Client: How does a binder grip a helical surface where greasy side chains sit among lysines? The target is part of the retrovirus-related Pol polyprotein from transposon TNT 1-94, from Triticinae.

Target: MALRSKLDDIKKLDSSAITYFNKIKVLADTLTSIGRPLSDEEFASYVIKGLDAEYDNLAEAVHNAKPPLPPHELFSRLLFTEQRIEA

Starting nanobody, numbered sequentially along its chain: QVQLVESGGGLVQAGGSLRLSCAASGYISSIFVMGWYRQAPGKERELVAGIITEDDETYYADSVKGRFTISRDNAKNTVYLQMNSLKPEDTAVYYCAAALADGPYEPYWGQGTQVTVSS

The predicted pose of the binder on its target:
Amino acid sequence: MALRSKLDDIKKLDSSAITYFNKIKVLADTLTSIGRPLSDEEFASYVIKGLDAEYDNLAEAVHNAKPPLPPHELFSRLLFTEQRIEA
Amino acid sequence: QVQLVESGGGLVQAGGSLRLSCAASGYISSIFVMGWYRQAPGKERELVAGIITEDDETYYADSVKGRFTISRDNAKNTVYLQMNSLKPEDTAVYYCAAALADGPYEPYWGQGTQVTVSS
């Protein structure tokens, strides 16, 4: 499936948290529109997969979250973590 | 803001072809995805095809794969949908959509163009 392959390829690198998250969310919403929605756990996994080692503490928190973080809460944590790293 | 204008719809017999165009204007530099959705009467809007502007990677709904082709022009402000081997079940209003990488979460929509496929 080309959409899931693209989701695997998206990396944050130099982009802002807003831009990075939006790219993943647009593709996730596309999957929903064709009847193949991502679970919150799957969505979070794609978001974490494209992050580098500076985000390892966030990745651990996301992997341990029960229940899995919904996209809105994940975005807030990603944005907060980005701001801390850039400080 | 982004404006999207569709054209190229019409009436065609089953087995025929149509080409839809979507011209984007306004704040188009951050468009991440452009694509086509369709809505038949009494049904929900569904994806037809999309193109990712960074690398021109395309994706299609299973129902149109192999028959429809999405493409973009070199100016990167117009997207085309070539529809071949049309079937009566392809009858719908076709909407162009664009999503920004750094803008509003929800996509921008065109007003739609009617495609009718007679048997």

Consultant: It has to cover the hydrocarbon while accommodating the charges. Every structure and binding effect here is computed, not measured.

The binder's F32, V33 and A99 meet target V26, with F32 also reaching K23 and L27. Binder Y59 rests on target L3 and T30, and binder L47 on target I34. The binder's E54, D55 and D62 form salt bridges with target K23, K6 and R36, respectively.

Client: Does F32W, in the binder's CDR1, leave binding intact?

Consultant: No, it is predicted to impair binding. The phenylalanine lies against target K23, V26 and L27, while the tryptophan mutant has no reliable placement. The larger ring may not fit.

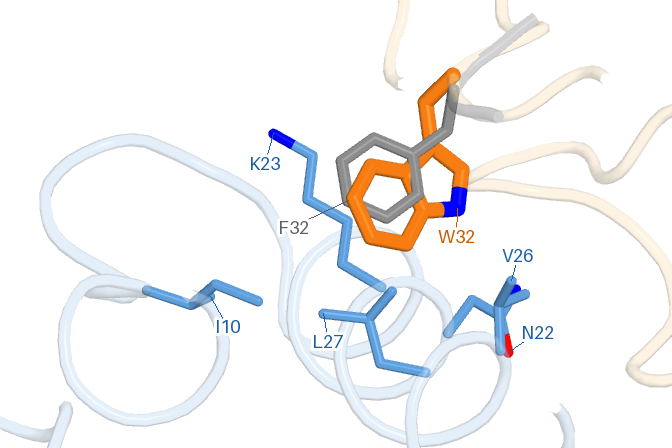
F32W beside target K23, V26 and L27, with the old side chain gray, the new one orange and target residues blue. In every panel, a dashed line is a polar contact in that particular model; the text follows the consensus of the predictions, so the two can differ.

Client: Does it bind better with D55V, A101Q and Y105V?

Consultant: No, far worse in the prediction. D55V removes the charge paired with target K6. In CDR3, A101 hydrogen-bonds through its backbone to target N22 and touches K23, while Y105 leans on target K25. No convincing complex emerges, and the three changes can't be separated.

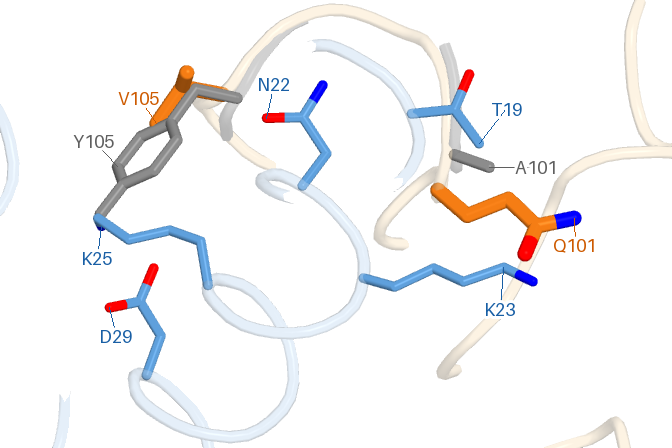
A101Q and Y105V near target N22, K23 and K25.

Client: What's the verdict on F32S, D55E and E57V?

Consultant: Unfavorable: much weaker predicted binding, with no dependable pose. Serine gives up the ring over target V26 and L27, and glutamate lengthens the partner of target K6. Binder E57 only grazes target A2. Losing the ring is a plausible cause, but it isn't isolated.

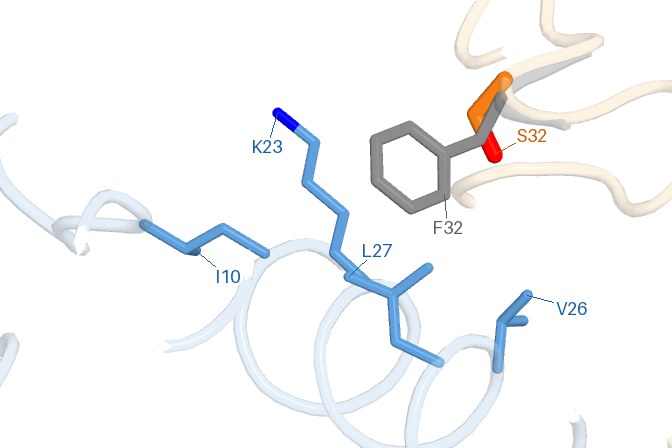
F32S overlaid on the earlier pose, near target K23, V26 and L27.

Client: Against the running best, do D55E, Y59L and G103P improve binding?

Consultant: No, predicted binding declines sharply, and the placement is uncertain. Besides lengthening the acid at target K6, this mutant removes the aromatic ring on target L3 and T30 and stiffens CDR3 near target N22. Any of these could matter.

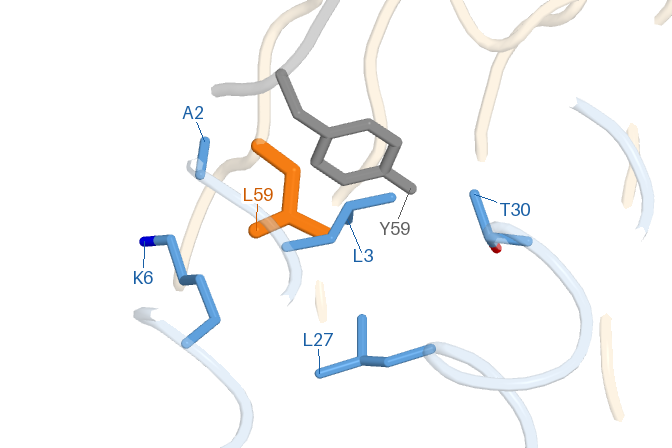
Y59L near target L3 and T30.

Client: Does Y105L push affinity up or down?

Consultant: Up, by prediction, so this becomes the running best. Tyrosine contacts target K25, whereas leucine reaches both K25 and N22. A compact, branched side chain probably nestles better against their carbon portions.

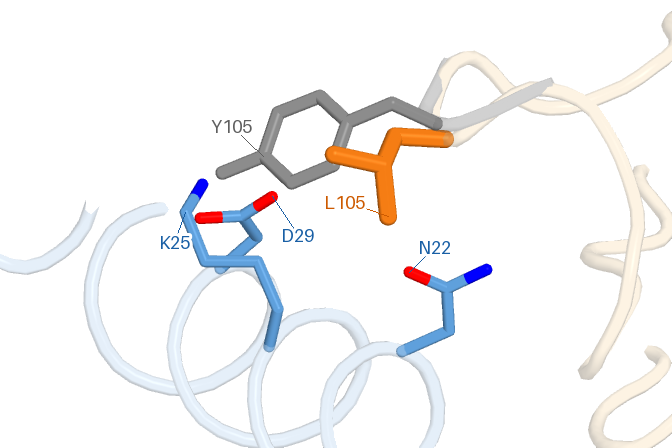
Y105L beside target N22 and K25.

Client: With Y105L carried forward, does I52Y leave binding intact?

Consultant: No, it severely impairs predicted binding. This CDR2 isoleucine lies against target K6, and with tyrosine no trustworthy pose appears. The ring may crowd the lysine that binder D55 also engages.

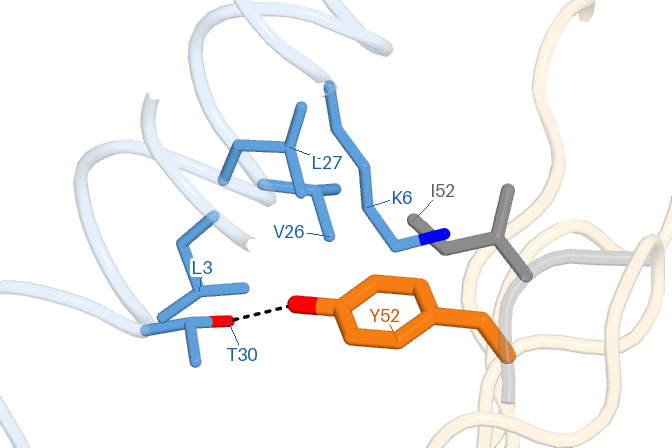
I52Y near target L3, K6 and L27.

Client: Does it bind better with A101L?

Consultant: No, it is predicted to bind worse. Leucine keeps the backbone hydrogen bond to target N22 and the K23 contact, and adds T19. Elsewhere, binder L47 gains target S33, binder E57 replaces E54 in a salt bridge to target K6, and binder Y59 loses target L3. The longer side chain may shift the whole binder unfavorably.

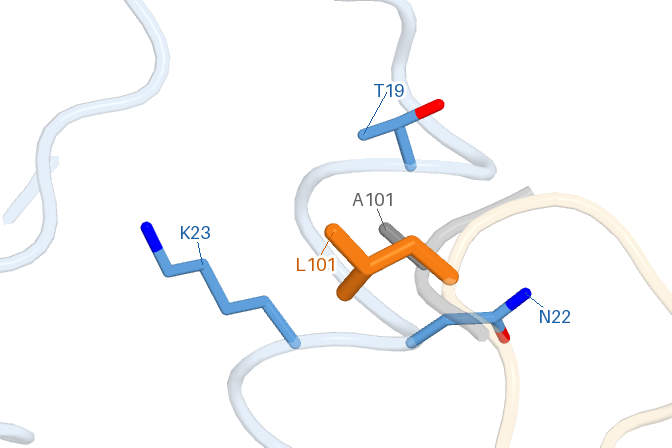
A101L beside target T19, N22 and K23.

Client: What's the verdict on L100W?

Consultant: Indifferent: no real predicted change, so the running best stays. Either residue at this CDR3 position only brushes target V26, so the added bulk seems to buy nothing. Binder L105 loses its contact with target K25 at no evident cost.

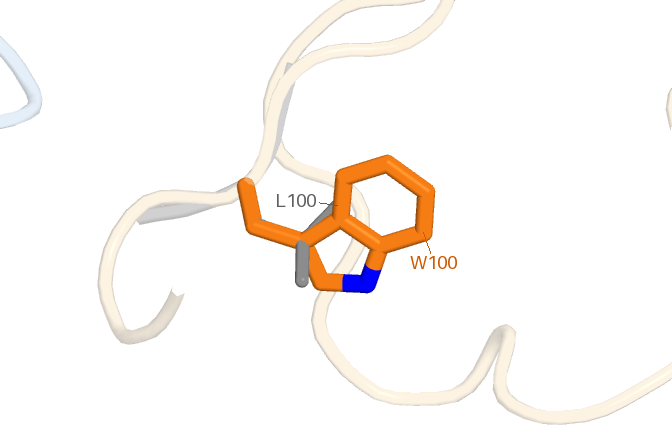
L100W, with no target residue close enough to be drawn.

Client: Does G103D improve on the running best?

Consultant: No, computed binding drops steeply, with no settled pose. The glycine hardly contacts target N22, so lost packing is a poor explanation. The loop may need glycine's backbone freedom, or may tolerate another acid poorly beside its own D102.

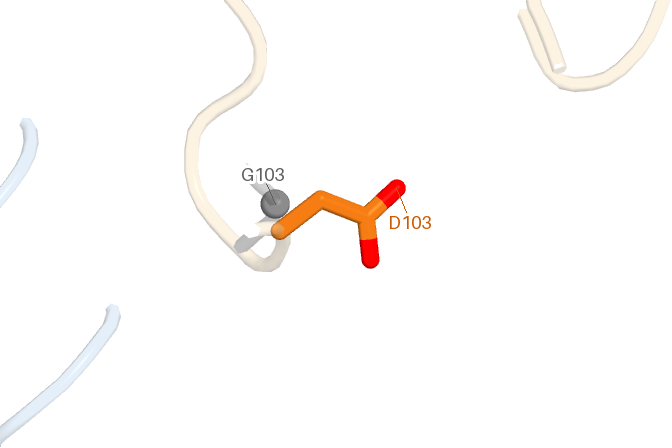
G103D overlaid on the earlier pose, with no target residue close enough to be drawn.

Client: Does A101T move affinity up or down?

Consultant: Down, in the prediction. Like leucine, threonine keeps target N22 and K23 and adds T19, while binder E54 loses its salt bridge to target K6. Its hydroxyl may be poorly satisfied here, though the contacts don't settle that.

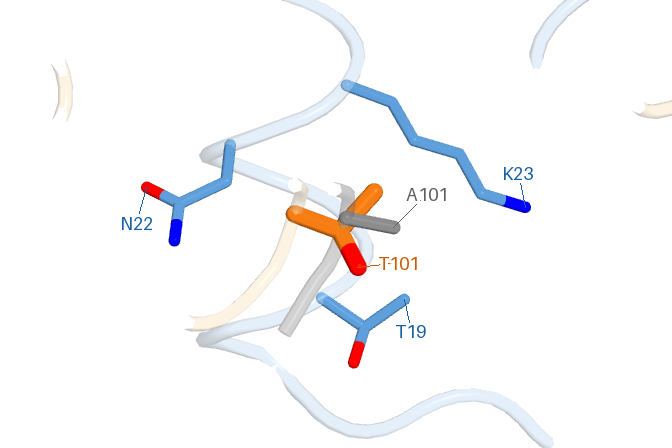
A101T beside target T19, N22 and K23.

Client: Do E57D, A101V and P107F leave binding intact?

Consultant: Yes, and they greatly improve predicted binding, making this the running best. Valine keeps the backbone bond to target N22 and now presses against both N22 and K23. Binder D102 gains a hydrogen bond to target T19, and binder L105 extends to target V26. F107 skims V26, where proline made no steady contact.

Meanwhile, binder D57 sits near the like-charged target D9, and the bridge from binder E54 to target K6 is again lost, so that loss alone hardly explains the leucine and threonine results. A better-seated CDR3 may account for the gain, but no single change can take the credit.

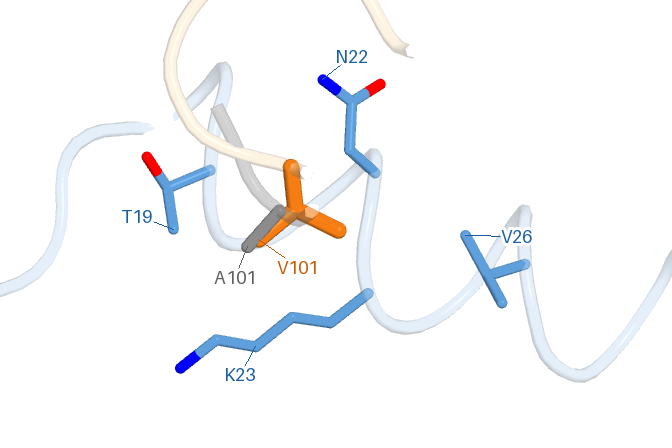
A101V among target T19, N22, K23 and V26.

Client: With those three carried forward, does it bind better with V101Q, G103L and F107L?

Consultant: No, far worse by prediction, with no credible pose. Binder V101 and G103 both make backbone hydrogen bonds to target N22, and larger residues could disturb that arrangement. F107 has only a faint contact to lose, but individual effects are unresolved.

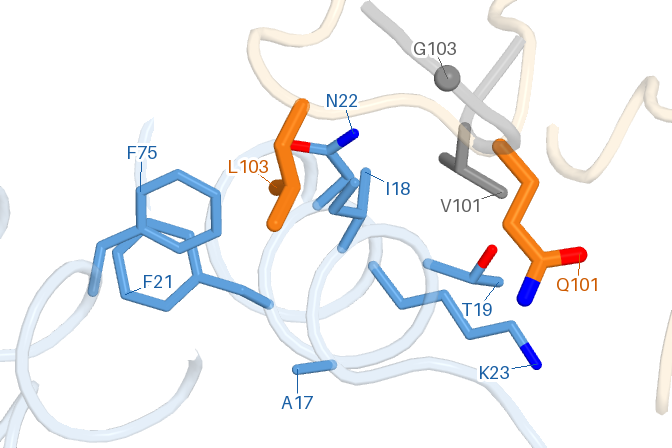
V101Q and G103L overlaid on the earlier pose, near target T19, N22 and K23.

Client: What's the verdict on I52Y in this background?

Consultant: Unfavorable: much weaker predicted binding again. The isoleucine's contact with target K6 gives way to an uncertain placement. Two backgrounds now suggest there is too little room for tyrosine.

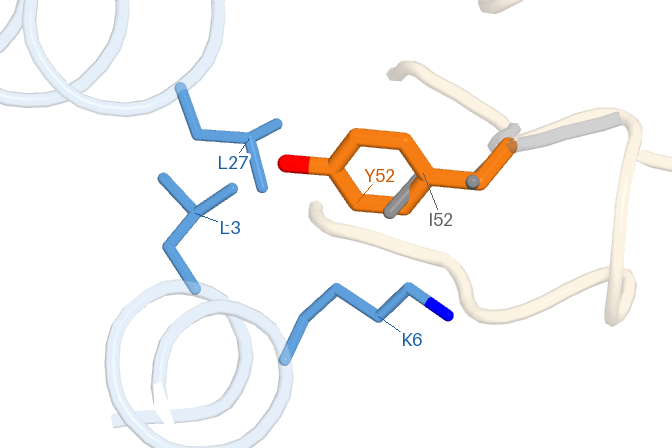
I52Y overlaid on the earlier pose, near target L3, K6 and L27.

Client: Do V33A, D57S and L105Y improve on the running best?

Consultant: No, predicted binding declines. Alanine loses the valine's slight touch on target L27. Serine removes the like charge near target D9 and just reaches K6. Tyrosine keeps target K25 and V26 and hydrogen-bonds to D29, but gives up N22. That fits the earlier preference for leucine, although the other changes may contribute.

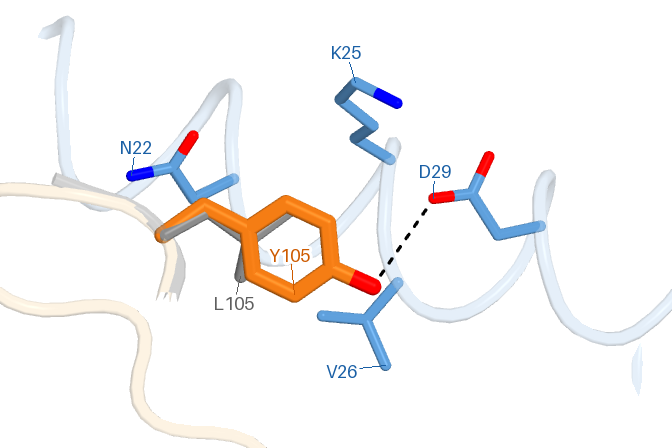
L105Y beside target N22, K25, V26 and D29.

Client: Do I52E, V101N and F107M push affinity up or down?

Consultant: Far down, as computed, and no reliable complex forms. Glutamate might pair with target K6, but it sacrifices isoleucine's nonpolar contact. Asparagine puts a polar group against target N22 and K23, and methionine replaces a ring at the fringe. Which matters most is unclear.

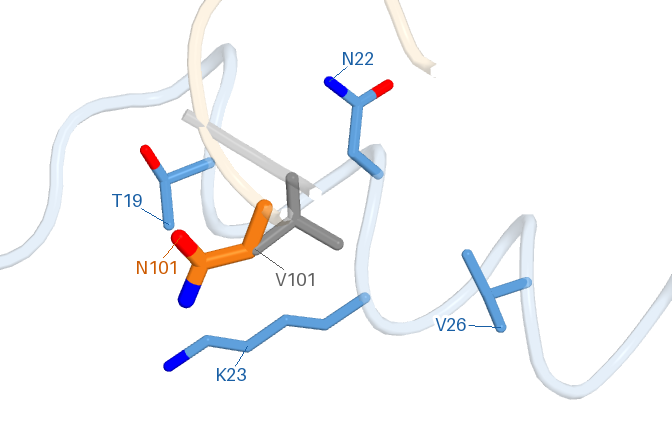
V101N overlaid on the earlier pose, near target T19, N22 and K23.

Client: Does V101W leave binding intact?

Consultant: No, predicted binding is badly impaired. Valine fits against target N22 and K23, while tryptophan yields no believable pose. The indole is probably too large to let the backbone reach N22.

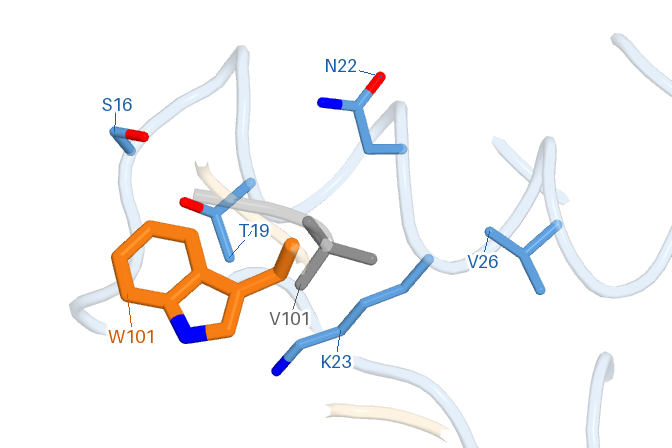
V101W overlaid on the earlier pose, near target T19, N22, K23 and V26.

Client: Which design is best overall?

Consultant: The one carrying E57D, A101V, Y105L and P107F. It is predicted to bind far better than the start, with moderate confidence in its interface.

Final sequence: QVQLVESGGGLVQAGGSLRLSCAASGYISSIFVMGWYRQAPGKERELVAGIITEDDDTYYADSVKGRFTISRDNAKNTVYLQMNSLKPEDTAVYYCAAALVDGPLEFYWGQGTQVTVSS

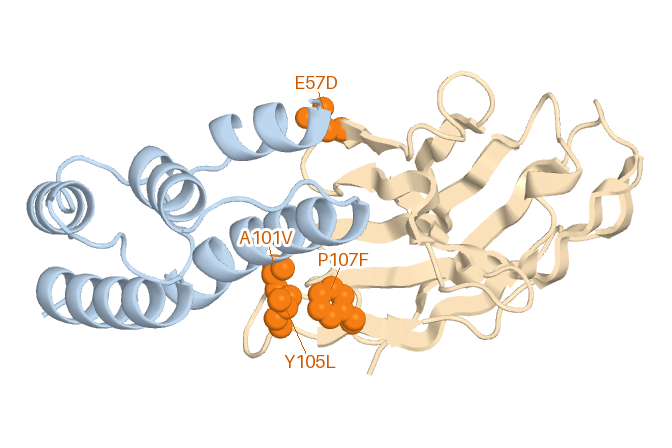
The final complex, with the target pale blue, the binder pale orange and the changed side chains as orange spheres.

Client: What does this target want from a binder?

Consultant: The predictions favor closely fitted nonpolar side chains. That means phenylalanine at binder position 32 over target K23, V26 and L27, isoleucine at 52 against target K6, and leucine at 105 across target N22, K25 and V26. Position 101 seems to suit a small nonpolar residue, with valine in the best combination. Glycine at 103 shares its backbone bonding to target N22, and binder D102 engages target T19.

The best design also keeps binder Y59 on target L3 and T30, L47 on target I34, and the acids E54, D55 and D62 opposite target K23, K6 and R36, though none is changed alone.

The predictions argue against larger rings at binder positions 32 and 52, leucine, threonine or tryptophan at 101, and aspartate at 103. Extra bulk at 100 brings no predicted benefit.